Scientist: The binder covers a largely loop-built surface of a caridean shrimp's phosphatidylethanolamine-binding protein 1, with nonpolar patches among charged side chains.

The target is: MSAALKDHEVVPDVVDSAPPHALTVKYGSLEICDGNVITPTHVFEEPTEITWPTEPNALYTLCMTDPDAPSRKDPKSREFLHWLLVNIPGCDLVKGEALAEYVGSGPPKGTGLHRYVFLAYKQPGPVTCDEPKMPNNSPDNRRKFSIRNFAAKYGMTLIGANFYLAEYDETSLKVHRQMGLIL

The starting minibinder is: QSYDDMTDEERREYLRKLLDEIIDKRIKEVEDLAGFFKLVDKTVEAIKKHDFDNTIHLLWILLI

Predicted starting complex, target first:
């Protein structure tokens, strides 16, 4: 995990240092692992399993973010936020609060591989965040997001990471439609 | 009318309207106006050539 995060420059592009744990992230039978290449089709819906080591009574933040928007070569909209849940008791995501609803990978055609990074943070306690809510049908407020600054603002500690790489497949168009681009 | 059911002319008109909406939404936020309008020009060119899949990709890049 630590070497892959550095080799793919997730450290320092998204986080300052490698966290101690790898997140378990599964989309059905497909498990993400240290920058494996997968397709937008596999990740159109939310992961079926996400876990990390938890402490009793602790609350967690989960983030999925793309630092390579619109492309890794020219990431003018770094980061594009795909998912942000706060106040998660343990790994019970349904009990968390969605600040940004899940949006699957939608890398544009011809932009190469994008990194899709999952991060889990331990919170210092319950948080009341003042960021606007980001529904799954609008790109508003998702561009130029900084998970680094968000975590610092609320005193959160990075505990785990994982990532995959994805490039365009035709499911990218479904993501773009969902976000309101076409009917 | 679903996009999938549109004729080529209907798609061209729809995508041009969508481009205008994206410009209106993004023009006040964009730091690199010259780069932004180079992409707009490429998008207009793709619409003229009926290259609708490429048009959709360029529109997404302009939006994000």
């Amino acid at each position: 995990m630590s070497a892959a995060l550095k080799d793919h420059e997730v450290v320092p592009d998204v986080v300052d240092s490698a966290p101690p744990h790898a997140l378990t992230v599964k989309y059905g039978s497909l498990e993400i692992c240290d920058g494996n290449v997968i397709t937008p089709t596999h990740v159109f819906e939310e992961p079926t399993e996400i876990t990390w080591p938890t402490e009793p009574n602790a609350l967690y933040t989960l983030c999925m973010t793309d630092p390579d928007a619109p492309s890794r070569k020219d990431p003018k909209s770094r980061e594009f936020l795909h998912w942000l849940l706060v106040n998660i008791p343990g790994c019970d995501l349904v009990k968390g609060e969605a600040l940004a609803e899940y949006v699957g990978s939608g890398p544009p055609k011809g932009t190469g591989l994008h990194r899709y990074v999952f991060l889990a943070y331990k919170q210092p306690g319950p948080v009341t965040c003042d960021e606007p809510k980001m529904p799954n049908n609008s790109p508003d407020n998702r561009r130029k997001f900084s998970i680094r600054n968000f975590a610092a603002k609320y005193g959160m500690t990075l505990i785990g990471a994982n990532f995959y790489l994805a490039e365009y497949d035709e499911t990218s168009l479904k993501v773009h439609r969902q976000m309101g681009l076409i009917l | 009318q679903s996009y999938d059911d549109m004729t080529d002319e209907e798609r061209r008109e729809y995508l041009r309207k969508l481009l205008d909406e994206i410009i209106d939404k993004r023009i006040k936020e964009v730091e690199d106006l010259a780069g932004f309008f180079k992409l707009v020009d490429k998008t207009v060119e793709a619409i003229k050539k009926h290259d609708f899949d490429n048009t959709i990709h360029l529109l997404w890049i302009l939006l994000i």

Colleague: Every structure and every shift in binding here comes from computation, with nothing measured. Residues we number up to 64 are the binder's, and higher ones are the target's. Each step modifies the template, the best design so far.

Scientist: What comes of serine in place of Asp4, with leucine in place of Ile22?

Colleague: The pair ranks worse. Asp4 forms a salt bridge with Arg177, and Ile22 grazes Leu181. Serine cannot supply that charge, but the variant has no reliable placement, so the cause stays open.

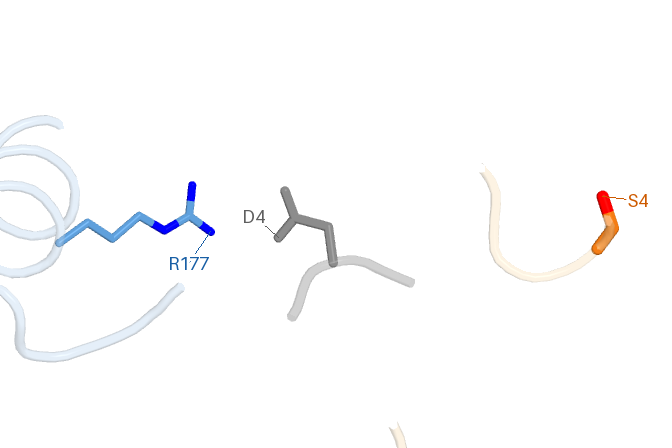
Serine in place of Asp4 near Arg177, overlaid on the template's pose, with old side chains gray, new ones orange and target residues blue. These views use one predicted model apiece and draw its polar contacts as dashes; the description keeps to bonds found in a majority of the models.

Scientist: And tryptophan in place of Tyr3?

Colleague: The predicted effect is neutral. Tyrosine brushes Arg177 and Leu183 from a binder loop. The larger ring rests on Leu183, but Asp4 loses its salt bridge, perhaps offsetting that.

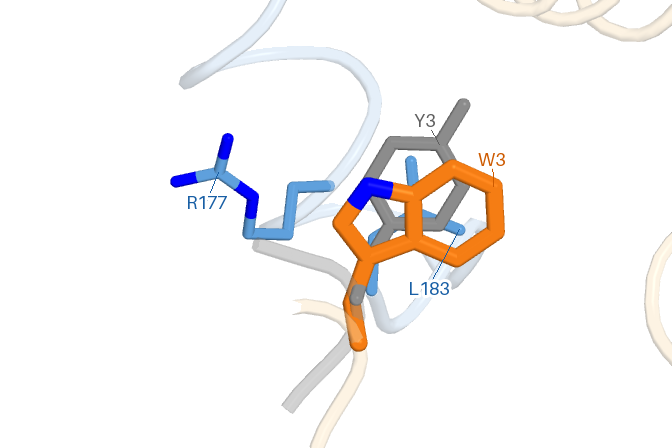
Tryptophan in place of Tyr3, with Arg177 and Leu183.

Scientist: How about glutamate in place of Arg26 and arginine in place of Glu31?

Colleague: That is computed to be unfavorable. Arg26 lies against Arg143 despite their like charges, while Glu31 pairs with Lys144. The reversals could relieve one repulsion and create another, but no dependable pose emerges to show it.

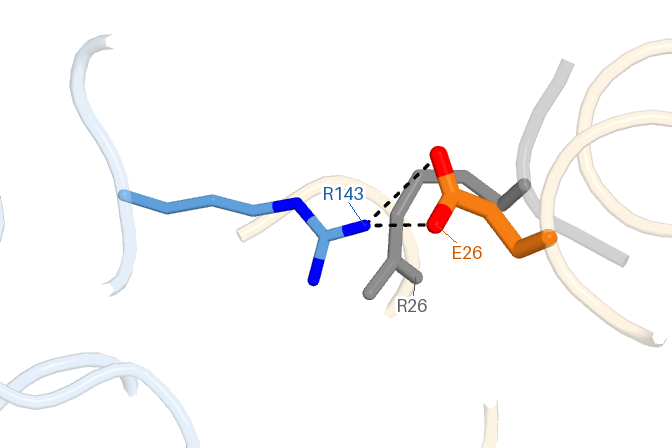
Glutamate in place of Arg26 beside Arg143, overlaid on the template's pose.

Scientist: What about asparagine in place of His57, in the third helix?

Colleague: It ranks far better and becomes the template. Histidine lies against Lys109, Tyr168 and Leu173. Asparagine sits against Pro108 and Lys109 and hydrogen-bonds to the Lys109 backbone. Its small amide seems to suit that loop, even though Glu31 loses its salt bridge.

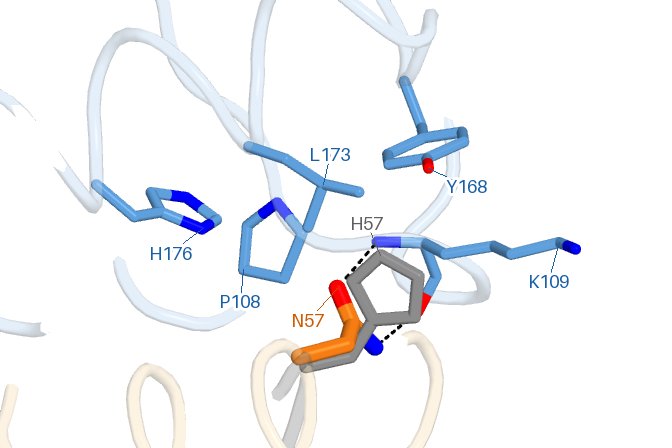
Asparagine in place of His57, with Pro108, Lys109, Tyr168, Leu173 and His176.

Scientist: Suppose we put phenylalanine in place of Tyr14, in the first helix?

Colleague: That design is predicted to bind more weakly. In this template, tyrosine contacts Ile182 and Leu183 and hydrogen-bonds to the backbone of Leu181 and Leu183. Phenylalanine keeps only the Ile182 contact, suggesting that the hydroxyl anchors the target's tail.

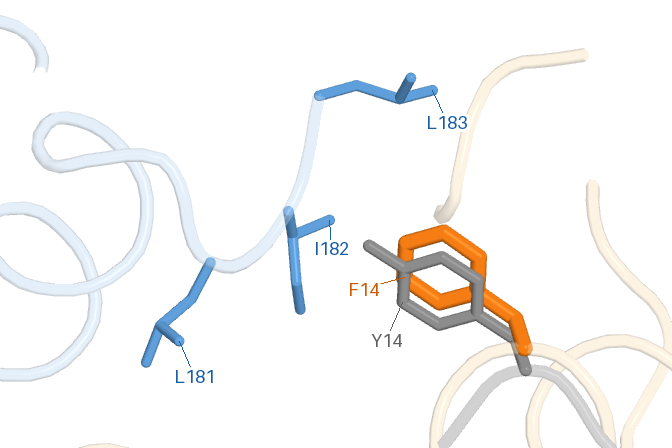
Phenylalanine in place of Tyr14, with Leu181, Ile182 and Leu183.

Scientist: And isoleucine in place of Tyr14, plus valine in place of Ile64?

Colleague: The predicted effect is strongly negative. Tyr14's ring and hydroxyl both go. Ile64, the binder's terminal residue, touches Phe80 and bonds through its backbone to Ser77, and valine has less reach. Either could matter, as the new arrangement is uncertain.

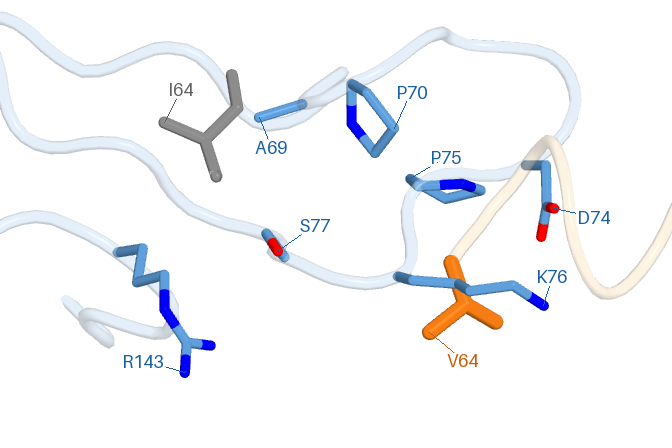
Valine in place of Ile64, overlaid on the template's pose, near Pro70, Lys76, Ser77 and Arg143.

Scientist: What follows from phenylalanine in place of Leu18 and lysine in place of Ile64?

Colleague: They rank far worse. Leu18 rests on Leu181, where a ring might crowd, and lysine brings charge to the nonpolar Phe80 contact. Without a trustworthy pose, both explanations are guesses.

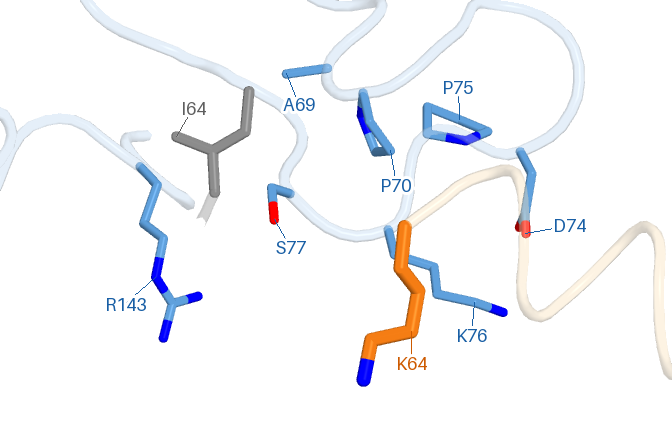
Lysine in place of Ile64, overlaid on the template's pose, near Pro70, Lys76, Ser77 and Arg143.

Scientist: Take isoleucine in place of Leu18, with phenylalanine in place of Glu29.

Colleague: This is computed to be very unfavorable. Phenylalanine cannot keep Glu29's salt bridge with Arg143, and isoleucine branches differently beside Leu181. The binder's position is unresolved, and neither substitution can be singled out.

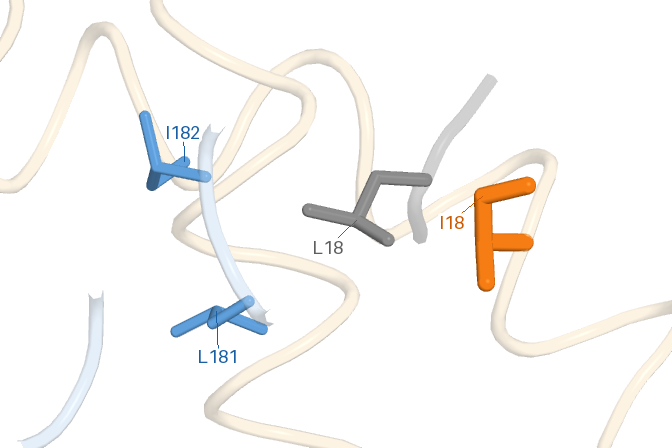
Isoleucine in place of Leu18, overlaid on the template's pose, with Leu181 and Ile182.

Scientist: How does phenylalanine in place of Leu63 fare?

Colleague: It ranks worse. Leucine only skims Pro139, Arg143 and Leu181. Phenylalanine settles on Pro139 and its backbone bonds to Arg143, but Leu59 comes off Leu181. The added bulk may disturb the third helix's fit.

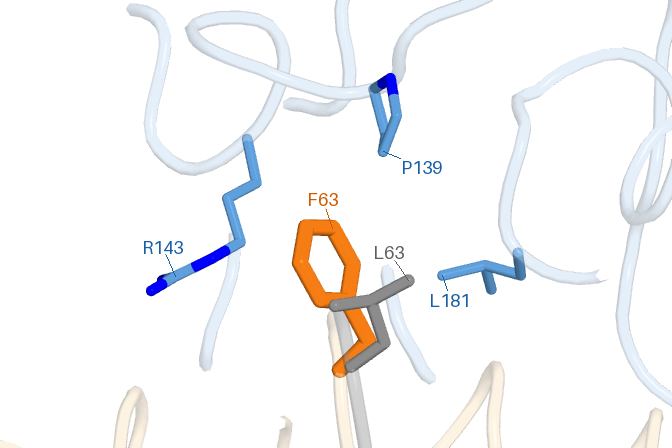
Phenylalanine in place of Leu63, with Pro139, Arg143 and Leu181.

Scientist: And aspartate in place of Gln1, with methionine in place of Ile56?

Colleague: The predicted effect is negative. Gln1's faint contact with Leu183 disappears, and position 56 trades Leu173 and Ile182 for Arg177 and Leu181. Flexible methionine may fit less snugly, though aspartate could contribute too.

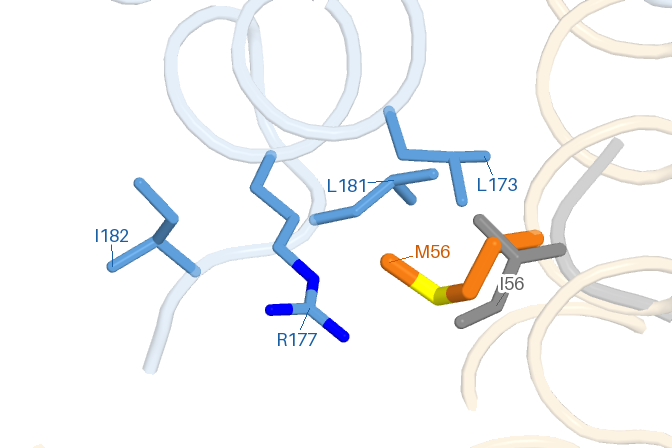
Methionine in place of Ile56, with Leu173, Arg177, Leu181 and Ile182.

Scientist: What about phenylalanine in place of Leu59 and tyrosine in place of Trp60?

Colleague: That variant is predicted to bind much more weakly. Position 59 still touches Leu181. Trp60 nestles among Phe80, Pro108, Pro139, His176, Met179 and Leu181, hydrogen-bonding to His176. Tyrosine retains Pro108, His176 and Met179, without the bond. Tyr14 and Leu18 also lose contacts, while Glu31 and Leu63 gain polar ones. An underfilled pocket is plausible, though the substitutions are not separated.

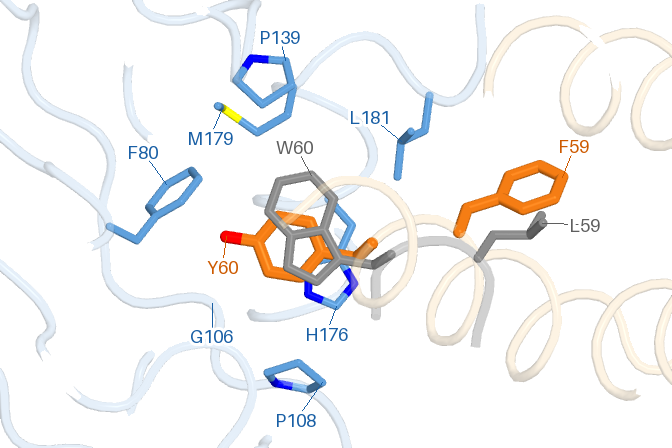
Tyrosine in place of Trp60 and phenylalanine in place of Leu59, with Phe80, Pro108, His176, Met179 and Leu181.

Scientist: Then arginine in place of Leu18 and leucine in place of Ile56?

Colleague: Together they rank far better, and both enter the template. Instead of resting on Leu181, position 18 now hydrogen-bonds to the backbone of Gly180 and Leu181, a natural role for arginine's long, donor-rich side chain. Leu56 keeps Ile182 and exchanges Leu173 for Leu181. Tyr3 gains a backbone bond with Leu183, Ile64 gains one with Arg143, and Glu31 rejoins Lys144, while Asp53 leaves Leu173 and Leu59 loosens from Leu181. A firmer hold on the tail may explain the gain, which belongs to the pair.

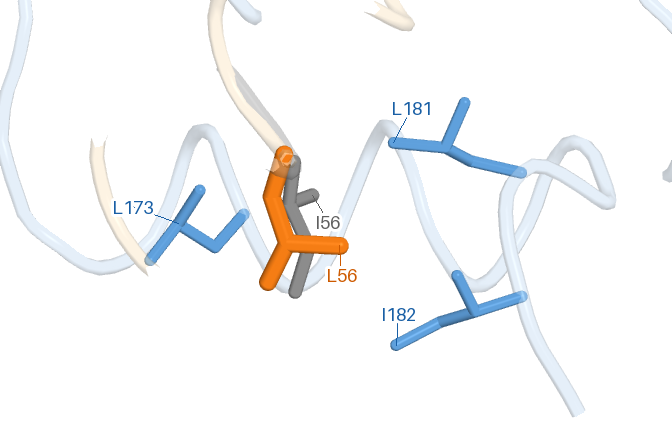
Leucine in place of Ile56, with Leu173, Leu181 and Ile182.

Scientist: On this template, what does tryptophan in place of Tyr3 do?

Colleague: The ranking is essentially unchanged. Either ring lies on Ile182, and the bond to Leu183 persists, as it needs only backbone atoms.

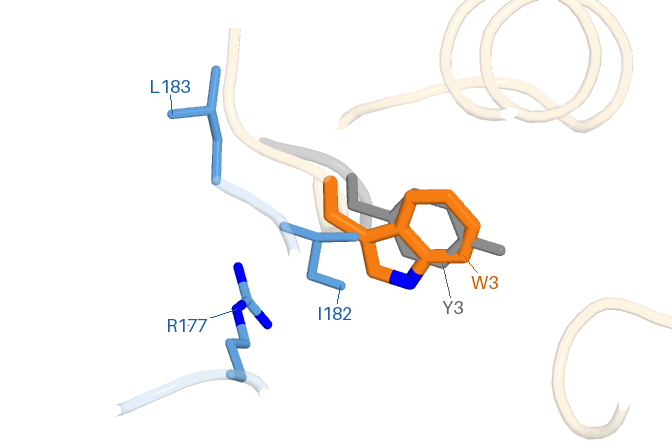
Tryptophan in place of Tyr3, with Arg177, Ile182 and Leu183.

Scientist: And glutamate in place of Asp4, with methionine in place of Leu59?

Colleague: These are computed to be about neutral. Glutamate preserves the Arg177 salt bridge, and methionine reaches Leu181 more fully. Losing the hydrogen bonds from Ser2 to Arg177 and Tyr3 to Leu183 may cancel any benefit.

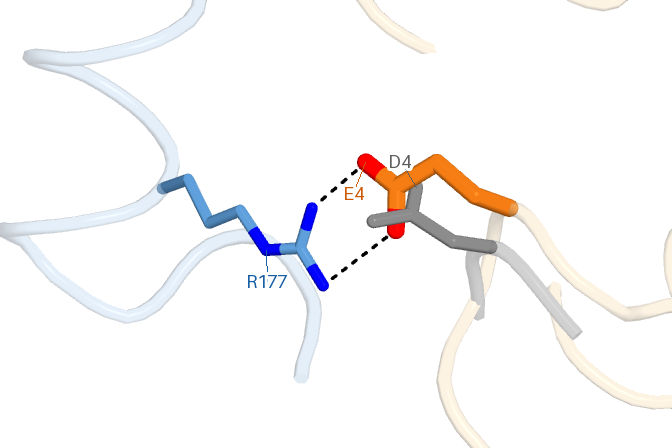
Glutamate in place of Asp4, with Arg177.

Scientist: How about asparagine in place of Glu31 and glutamate in place of Ile61?

Colleague: The predicted effect is large and negative. Asn31 hardly reaches Lys144. Ile61 covers Pro70 and Pro108, whereas glutamate merely brushes Pro108 and Thr111, and Asn57 also slips off Pro108. An earlier improvement survived losing Glu31's bridge, so I suspect the charge beside those nonpolar prolines.

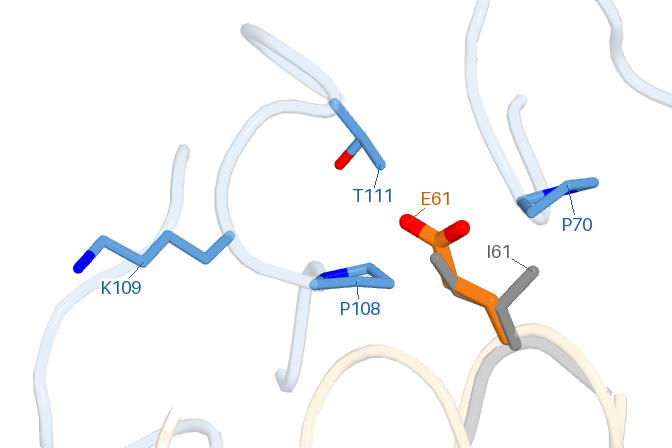
Glutamate in place of Ile61, with Pro70, Pro108, Lys109 and Thr111.

Scientist: What of serine in place of Thr43?

Colleague: It ranks about level. This position in the second helix makes no lasting target contact with either residue.

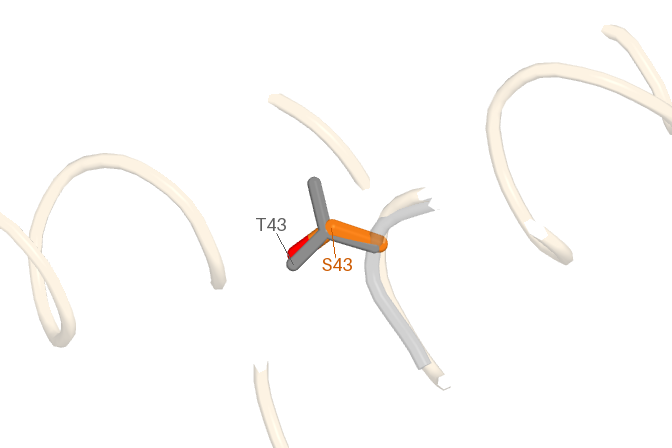
Serine in place of Thr43, with no target residue near enough to draw.

Scientist: And methionine in place of Gln1?

Colleague: Predicted binding scarcely changes. Both residues just graze Leu183, probably too lightly for the swap to matter.

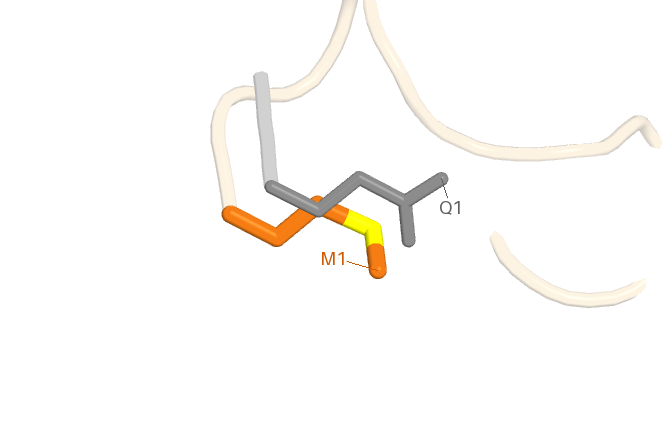
Methionine in place of Gln1, with no target residue near enough to draw.

Scientist: Which design comes out best?

Colleague: The one with asparagine in place of His57, arginine in place of Leu18 and leucine in place of Ile56. It ranks far better than the start, and its interface is predicted with confidence.

Its sequence is: QSYDDMTDEERREYLRKRLDEIIDKRIKEVEDLAGFFKLVDKTVEAIKKHDFDNTLNLLWILLI

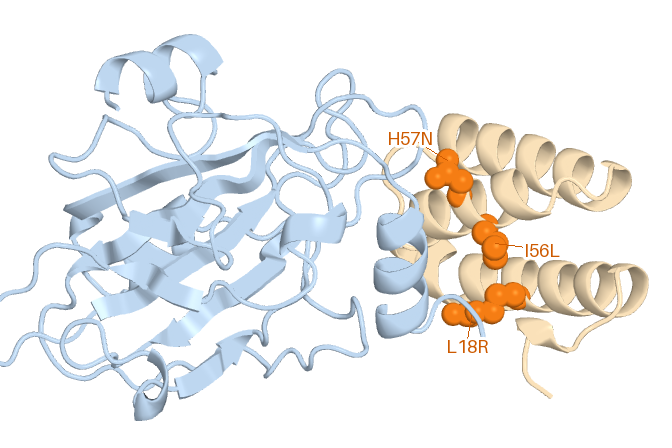
The final complex, with the target pale blue, the binder pale orange and side chains differing from the start as orange spheres.

Scientist: So what does this target want from a binder?

Colleague: The predictions favor side chains that hydrogen-bond to its backbone: Asn57 at Lys109, and Tyr14 and Arg18 at the tail, with Arg18 supported only alongside Leu56. They also favor nonpolar cover from Leu56 on Leu181 and Ile182, Trp60 in the His176 pocket, Ile61 on the prolines and Ile64 on Phe80. Acids at 4, 29, 31 and 32 meet Arg177, Arg143, Lys144 and Lys76, and Lys25 meets Asp140, though no step isolates their worth. Positions 1, 3 and 43 tolerate some variation. The predictions argue against removing Tyr14's hydroxyl or putting phenylalanine at 63 and, more tentatively since the evidence comes from pairs, against shrinking Trp60 or placing charge at 61 or 64.